# Mutating a minibinder against a Trichoderma NACHT-NTPase domain

The starting design is a 78-residue minibinder that lays two helices against a mostly helical surface. Its target is a Trichoderma protein annotated as containing a NACHT-NTPase and P-loop NTPases N-terminal domain, and the sequence here may cover only one domain of it.

Target sequence: MTNSLEILGAVETVLGLGSRLYKFFSDVKDAPEEVRQMCAQLQLLQKLFPEIARSTSELVHAMPLSLEIIFTCLKGCETEFNTLWLAVEPLRTEPGIIWGDVLNKIAASVKWVVKTEEFEKFTKNLETAKQTLALAMLLAGM

Starting design: SSARALRAIIRALRRIIAIIARRRRDDDDDHDDDDDDKFFRKIRKVFVKAIKLAEKNGDQEFVDELKSLRREFEDIVR

Predicted structure:
């Protein structure tokens, strides 16, 4: 059975990962539309995560099943965020590279990344996670 | 748009129902709490509202999909 400490821990984790992803992709100059749309979805999720944390005491009193659903969705977000972060994190820093060259390589790499099946799956799962979390929170009385 | 909203609701309901189904298959330790029943009643209300919206919009595909998903949900929680 999921408890409030597990929810709070999961919220903290997805906030950290989501923030790293947002910072990485939002710094891309003239980003493709796919990146801009994904960043918008990340921002919406980043607003939902703290609401879940603030509401956990009310959730404990209301419906235990809703806590489990929310926790499962948060862990799903964690998995998706971590998978994408591990794929893009090496692009940020390579030893011996001048910073200007790193930014050019990041922009080129992002244009390639947005065409992959992994990125398309991530953005679809991100949209679904937002929709599912919002509905689960509504059902729980948040 | 109404179509976008209905599609979002269907996706969210489908995922929530899948989680409930997985829990029921994995845990036969009966937790028929009053709280679960309240949660299921709220889900039923969402189906009613979503179906009414789809009917008002004349979108029979969404009506049929929602009714089918509701039957699946009821079979799982029976």
């Amino acid at each position: 059975m999921t408890n409030s400490l597990e929810i709070l821990g999961a919220v903290e984790t997805v906030l950290g990962l989501g923030s790293r992803l947002y910072k990485f992709f939002s710094d891309v100059k003239d980003a493709p539309e796919e990146v801009r749309q994904m960043c918008a979805q990340l921002q919406l999720l980043q607003k939902l995560f703290p609401e879940i944390a603030r509401s956990t005491s009310e959730l404990v009193h209301a419906m235990p099943l809703s806590l489990e659903i929310i926790f499962t969705c948060l862990k799903g977000c964690e998995t998706e965020f971590n998978t994408l972060w591990l794929a893009v994190e090496p692009l940020r820093t390579e030893p011996g590279i001048i910073w200007g060259d790193v930014l050019n390589k990041i922009a080129a790499s992002v244009k390639w990344v947005v065409k992959t099946e992994e990125f398309e799956k991530f953005t679809k799962n991100l949209e679904t996670a937002k929709q599912t979390l919002a509905l689960a929170m509504l059902l729980a009385g948040m | 748009s109404s179509a976008r909203a209905l599609r979002a609701i269907i996706r969210a309901l489908r995922r929530i129902i899948a989680i409930i189904a997985r829990r029921r298959r994995d845990d036969d330790d009966d937790h028929d709490d009053d709280d679960d029943d309240k949660f299921f009643r709220k889900i039923r209300k969402v189906f009613v509202k979503a179906i009414k919206l789809a009917e008002k919009n004349g979108d029979q595909e969404f009506v049929d999909e929602l009714k089918s998903l509701r039957r699946e949900f009821e079979d799982i929680v029976r």

The binder's first helix crosses two stretches of the target, one around Leu65, Glu68 and Ile69 and the other around Gln131, Thr132 and Leu135. Its second helix sits against the target's Met63 to Ser66 and Leu139.

Every structure and binding outcome here comes from computation, not from experiment. Each design carries one mutation and is compared with the parent, meaning the best design up to that point.

## What does K52R do?

K52R is predicted to be harmless, with no real gain either, so the parent stays. Position 52 lies on the binder's second helix, where neither lysine nor arginine makes steady contact with the target. The swap also preserves the positive charge.

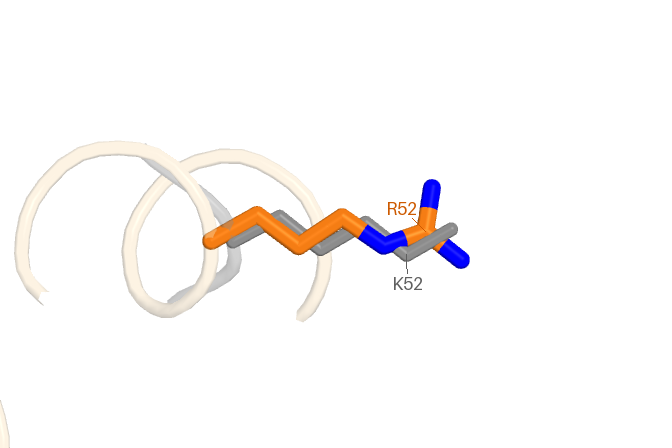
K52R in close-up, with the old side chain gray and the new one orange; target residues, blue in these views, are too distant to appear here. In every panel, a dashed line is a polar contact in that particular model; the text counts only contacts that most of the models share.

## How does I16Y fare?

The prediction for I16Y is very harmful, and the mutation is dropped. The binder's Ile16, on the first helix, nestles among the target's Ile69, Thr132, Leu135 and Ala136. With tyrosine, the model cannot place the binder reliably. A large ring with a polar tip probably does not fit this mostly hydrophobic space.

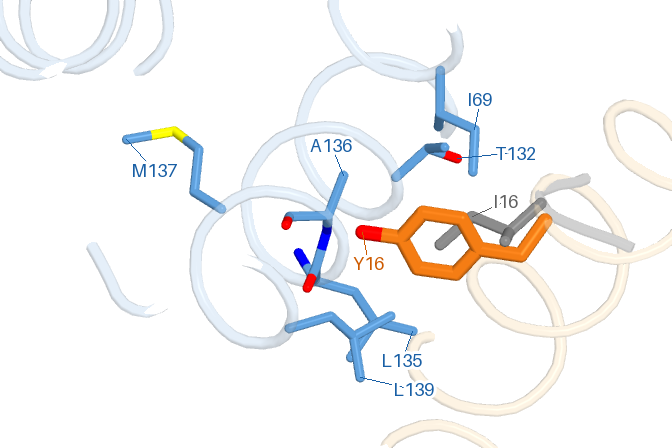
I16Y overlaid on the parent's pose, among target Ile69, Thr132, Leu135, Ala136 and Leu139.

## What happens with F39Y?

F39Y is predicted to be helpful, and this design becomes the parent. On the binder's second helix, Tyr39 touches the same target residues as Phe39 did: Met63, Leu65, Ser66, Ile69 and Leu139. Elsewhere, the binder's Ala12 gains contact with the target's Thr132. The ring is preserved and no hydrogen bond appears for the added hydroxyl, so a subtle change in seating may account for the gain.

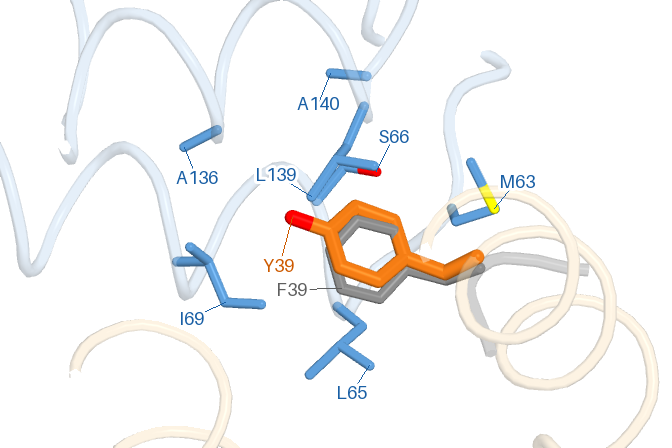
F39Y with target residues including Met63, Leu65, Ser66, Ile69 and Leu139.

## What comes of A8L?

The model rates A8L helpful, so it joins F39Y in the parent. Ala8, early in the binder's first helix, touches only the target's Gln131, while leucine also reaches Glu127. Both partners are polar, but their carbon stems offer a surface that leucine can plausibly cover. The design improves even though the binder's Lys38 loses contact with the target's Met63.

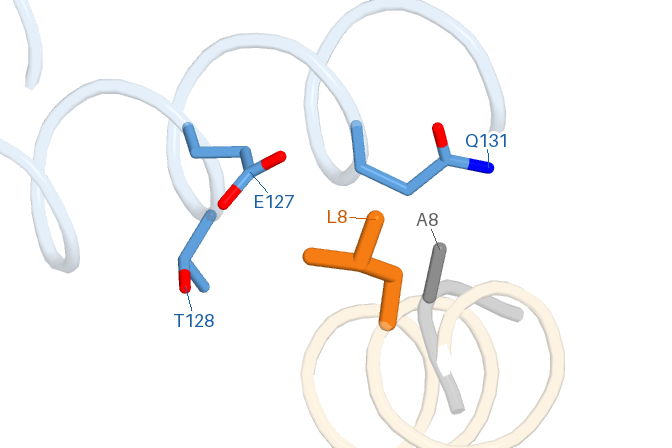
A8L beside target Glu127, Thr128 and Gln131.

## What is the effect of F40G?

F40G is predicted to be very harmful and is discarded. Phe40, on the binder's second helix, rests against the target's Leu65. Glycine loses that contact, and the binder's Asp36 lets go of Leu65 too. Removing the ring likely uncovers a hydrophobic patch, and glycine's flexibility may also weaken the helix.

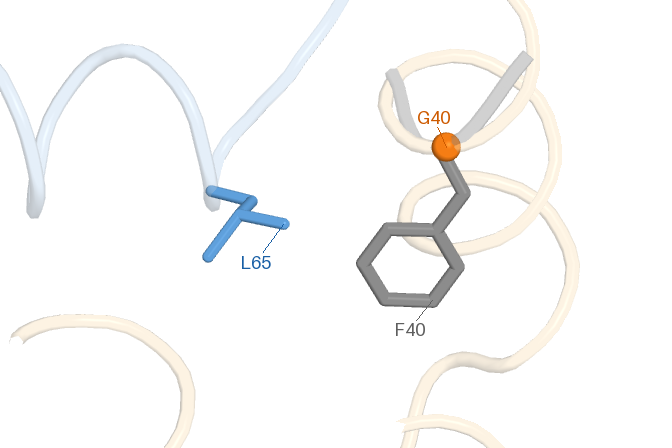
F40G next to target Leu65.

## Where does I19N lead?

This mutation comes out harmful in the prediction, so the parent stands. Ile19, on the binder's first helix, lies against the target's Ile69 and Thr72. Asparagine has no steady partner, and the binder adopts a different pose. A polar amide seems a poor substitute for the hydrocarbon that covered Ile69.

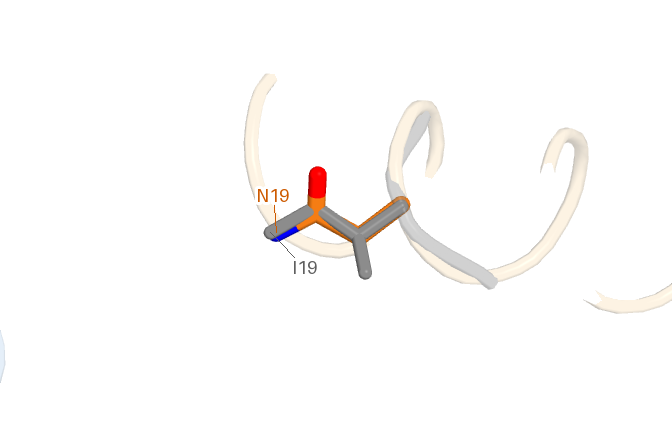
I19N with the parent overlaid on the new pose and no target residue near enough to draw.

## And what about I19G?

I19G is predicted to be very harmful and is also left behind. Glycine has no side chain to offer the target's Ile69 and Thr72, and no dependable pose emerges. Lost packing and a floppier helix could both contribute.

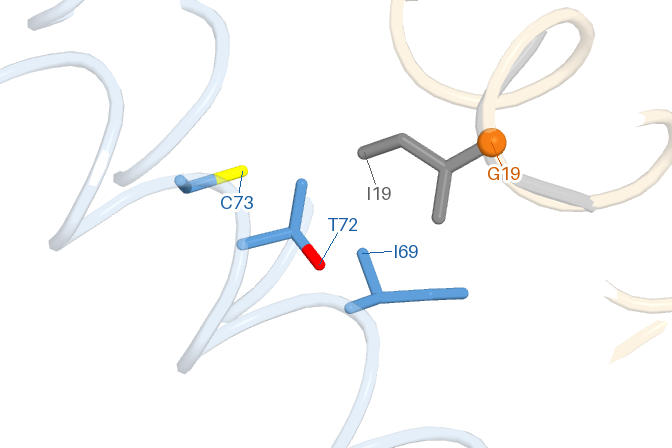
I19G overlaid on the parent's pose, near target Ile69, Thr72 and Cys73.

## How does L13Y turn out?

The model finds L13Y very harmful, and the parent keeps its leucine. Leu13, on the binder's first helix, meets the target's Leu135 in a simple hydrophobic pairing. The tyrosine design has no trustworthy placement, perhaps because a rigid ring and its hydroxyl cannot settle into the same space.

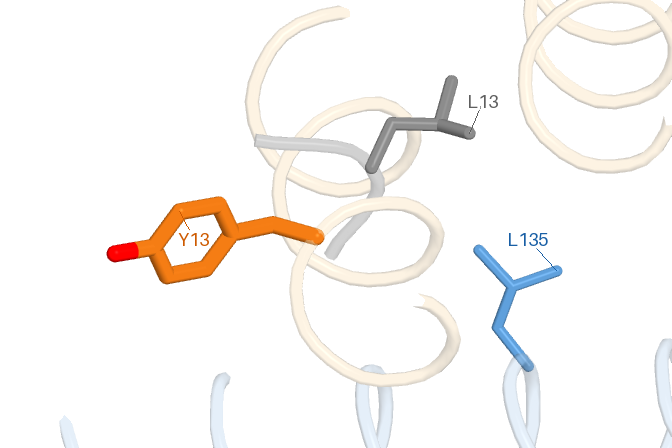
L13Y overlaid on the parent's pose, beside target Leu135.

## What does R4K change?

R4K is predicted to be harmless but no improvement, so it is not carried forward. Near the start of the binder's first helix, lysine forms the same salt bridge to the target's Glu127 as arginine, suggesting that either positive group serves. The binder's Ile16, Ile20 and Asp35 gain contacts with the target's Leu139, Leu65 and Met63, respectively, without a clear benefit.

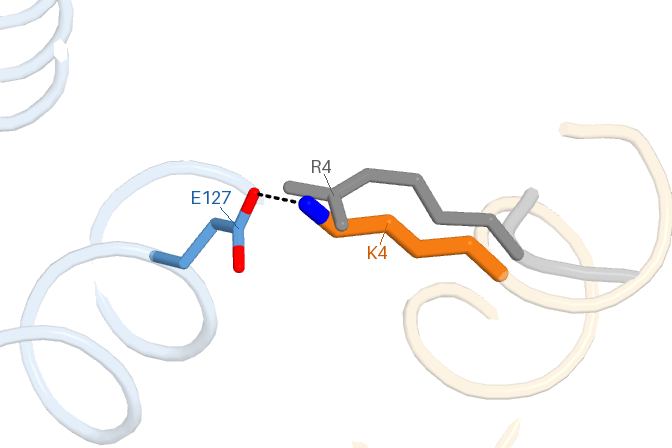
R4K beside target Glu127.

## How does the binder take D36P?

D36P is very harmful by prediction and is set aside. Asp36, early in the binder's second helix, touches the target's Leu65 in the parent. With proline, the binding pose becomes uncertain. Proline lacks a backbone amide hydrogen and restricts the chain, so it may distort the turn leading to the binder's Tyr39 and Phe40.

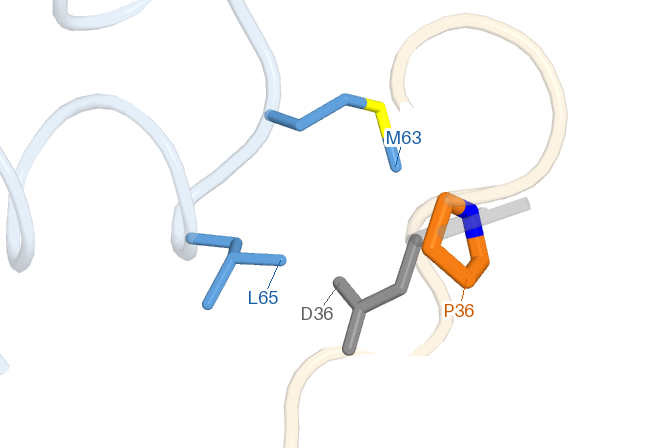
D36P near target Met63 and Leu65.

## What follows from I16V?

A very harmful effect is predicted for I16V, so Ile16 stays. Valine is just one carbon smaller, yet the model no longer finds a convincing pose. It may fall short of filling the space among the target's Ile69, Thr132, Leu135 and Ala136. Together with the tyrosine result, this suggests a site that is particular about size and shape.

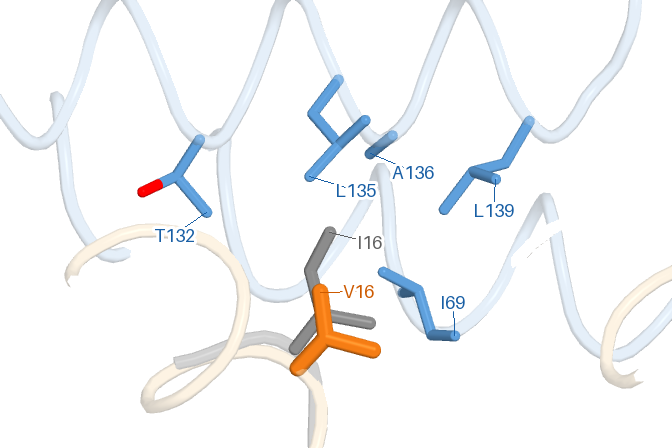
I16V overlaid on the parent's pose, among target Ile69, Thr132, Leu135, Ala136 and Leu139.

## What does H31E do?

H31E is predicted to be harmful and is not kept. Position 31 sits in the binder's loop, and neither histidine nor glutamate holds a steady target contact. The binder's Lys38 regains the target's Met63, but the contacts do not explain the decline. One possibility is that extra negative charge unsettles a loop already rich in aspartate.

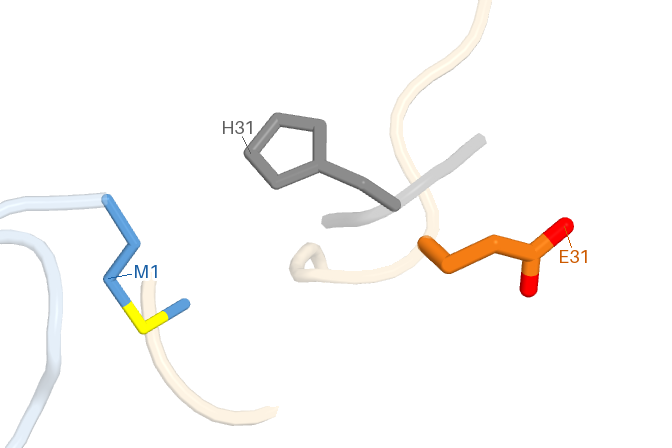
H31E near target Met1.

## How does L8H fare?

The model judges L8H very harmful, leaving Leu8 in place. Leucine lies across the target's Glu127 and Gln131, whereas the histidine design cannot be positioned with confidence. Since alanine worked here and leucine did better, the site seems to prefer an aliphatic side chain to a flat, polar ring, despite its polar surroundings.

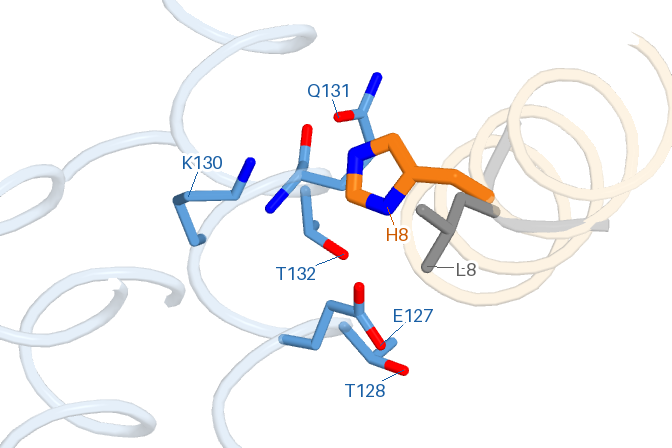
L8H overlaid on the parent's pose, near target Glu127, Thr128, Lys130, Gln131 and Thr132.

## What happens with I19L?

I19L is predicted to be very harmful, and the parent is unchanged. Leucine matches isoleucine in size and hydrophobicity but branches farther from the backbone, and it yields no reliable pose. With asparagine and glycine also falling short, the surface at the target's Ile69 and Thr72 appears to favor isoleucine's particular shape.

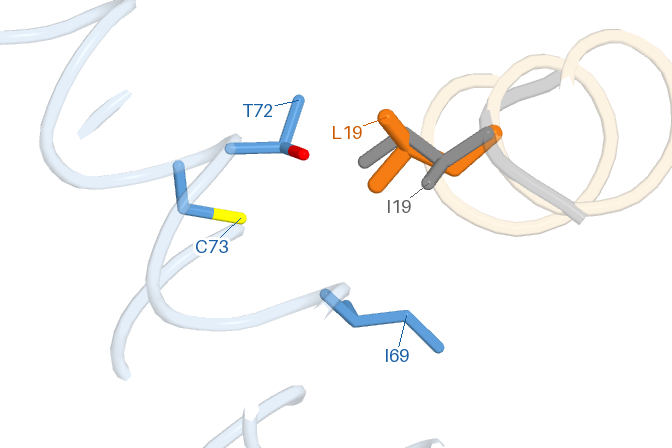
I19L overlaid on the parent's pose, near target Ile69, Thr72 and Cys73.

## What is the effect of R23Q?

Prediction marks R23Q as very harmful, so it is dropped. Arg23, late in the binder's first helix, touches the target's Met1, Leu65 and Glu68 and forms a salt bridge with Glu68. The glutamine design has no secure placement. Glutamine gives up both charge and reach, and this result alone cannot say which matters more.

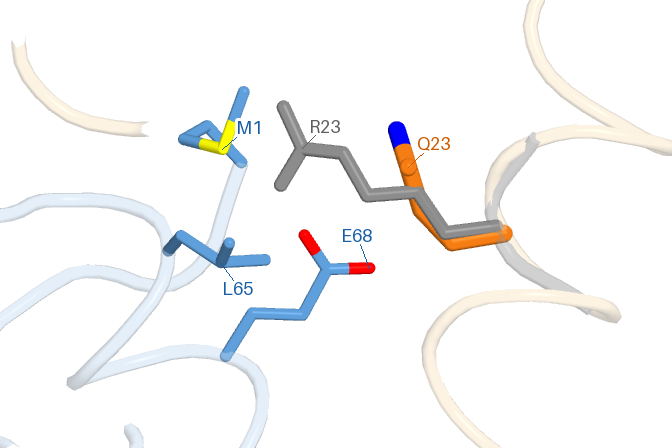
R23Q overlaid on the parent's pose, near target Met1, Leu65 and Glu68.

## Where does A12T lead?

A12T is predicted to be very harmful and goes no further. Ala12, on the binder's first helix, tucks against the target's Gln131, Thr132 and Leu135. With threonine, the model is unsure where the binder sits. The helices probably approach too closely here for a branched side chain, and threonine is also less suited to helices than alanine.

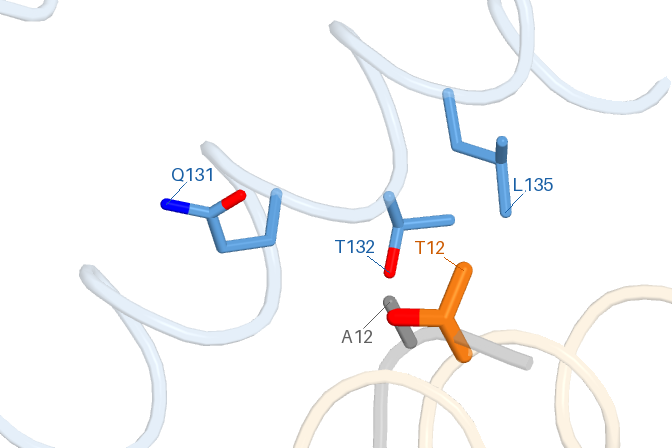
A12T facing target Gln131, Thr132 and Leu135.

## What comes of R15N?

R15N looks harmless in the prediction, but it brings no clear gain and the parent stays. Arg15, on the binder's first helix, lies against the target's Thr128 and Thr132. Asparagine gives up Thr128 but keeps Thr132 and hydrogen bonds to it, while the binder's Ile16 loses its own Thr132 contact. The new bond may offset the lost packing.

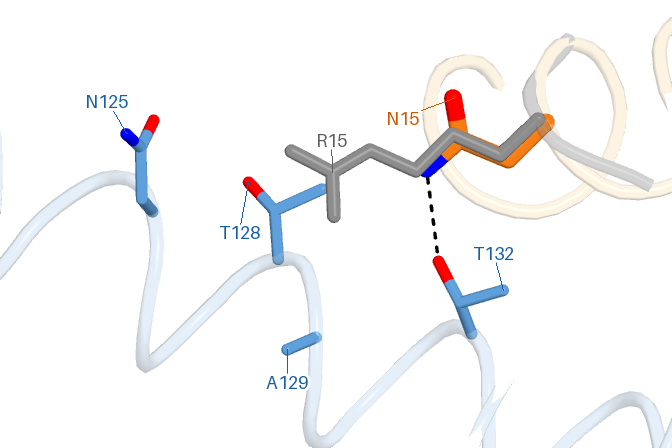
R15N near target Asn125, Thr128, Ala129 and Thr132.

## What does D33T change?

The predicted effect of D33T is neutral, so the parent keeps Asp33. Neither side chain at this position, near the start of the binder's second helix, steadily touches the target. The interface seems indifferent to losing this negative charge.

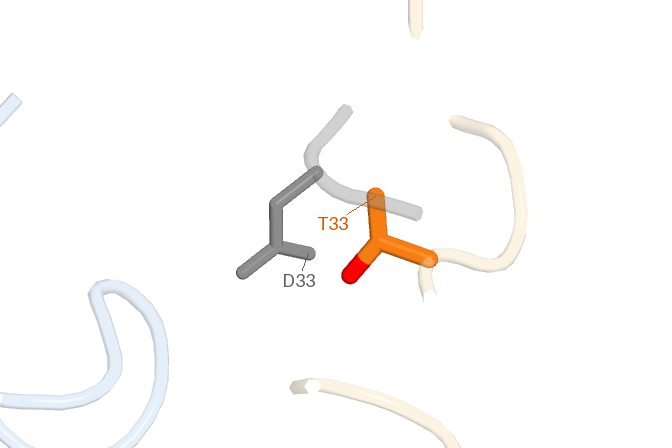
D33T with the parent overlaid on the new pose and no target residue near enough to draw.

## How does R23W turn out?

R23W is predicted to be helpful and enters the parent. Tryptophan gives up arginine's Met1 contact and Glu68 salt bridge, and instead lies against the target's Pro64, Leu65 and Glu68. The binder's Ile16, Ile20 and Asp35 gain contacts with the target's Leu139, Leu65 and Met63, while its Asp36 loses Leu65.

Those same gains came with R4K to no clear advantage, which points to the ring itself. Positive charge is evidently dispensable at position 23. Glutamine may simply have offered neither arginine's salt bridge nor tryptophan's broad packing surface.

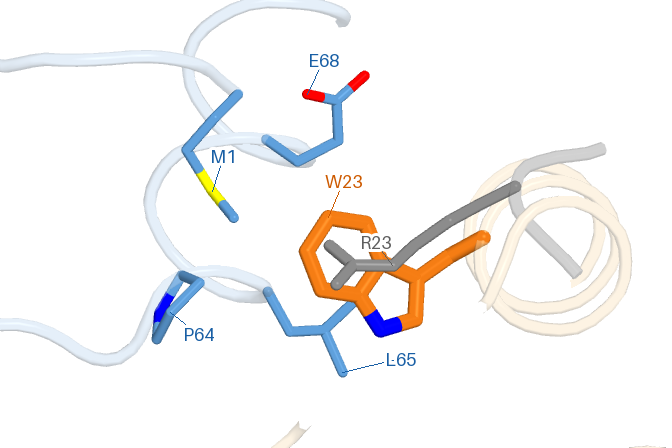
R23W near target Met1, Pro64, Leu65 and Glu68.

## The final design and what this target wants

The best design overall is A8L + R23W + F39Y. It is predicted to bind far better than the start, with a confidently modelled interface.

Final design: SSARALRLIIRALRRIIAIIARWRRDDDDDHDDDDDDKYFRKIRKVFVKAIKLAEKNGDQEFVDELKSLRREFEDIVR

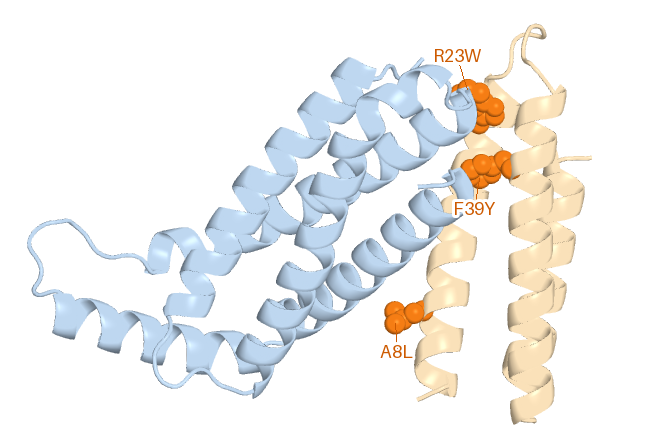
The final complex, with the target pale blue, the binder pale orange and the mutated side chains as orange spheres.

The predictions favor a closely fitted hydrophobic stripe on the binder's first helix. That means a small Ala12 and a leucine at position 13 against the target's Leu135, Ile16 between its Ile69 and Leu135, and Ile19 against its Ile69 and Thr72. At the ends of this stripe, they favor more coverage, with Leu8 over the target's Glu127 and Gln131 and Trp23 over its Pro64, Leu65 and Glu68.

On the binder's second helix, they favor aromatic rings: Tyr39 between the target's Leu65 and Leu139, and Phe40 on Leu65. The binder's Ile20, Lys42, Ile43 and Val46 also make contact, with Lys42 hydrogen bonding to the backbone of the target's Leu139, but these positions remain untested.

There is modelled room for arginine or lysine at binder position 4, opposite the target's Glu127, and for arginine or asparagine at position 15, beside its Thr132. The predictions argue against reshaping the central stripe, even conservatively, and against glycine or proline in the contacting helices. They also disfavor histidine at position 8, glutamine at 23 and glutamate at 31 in the loop.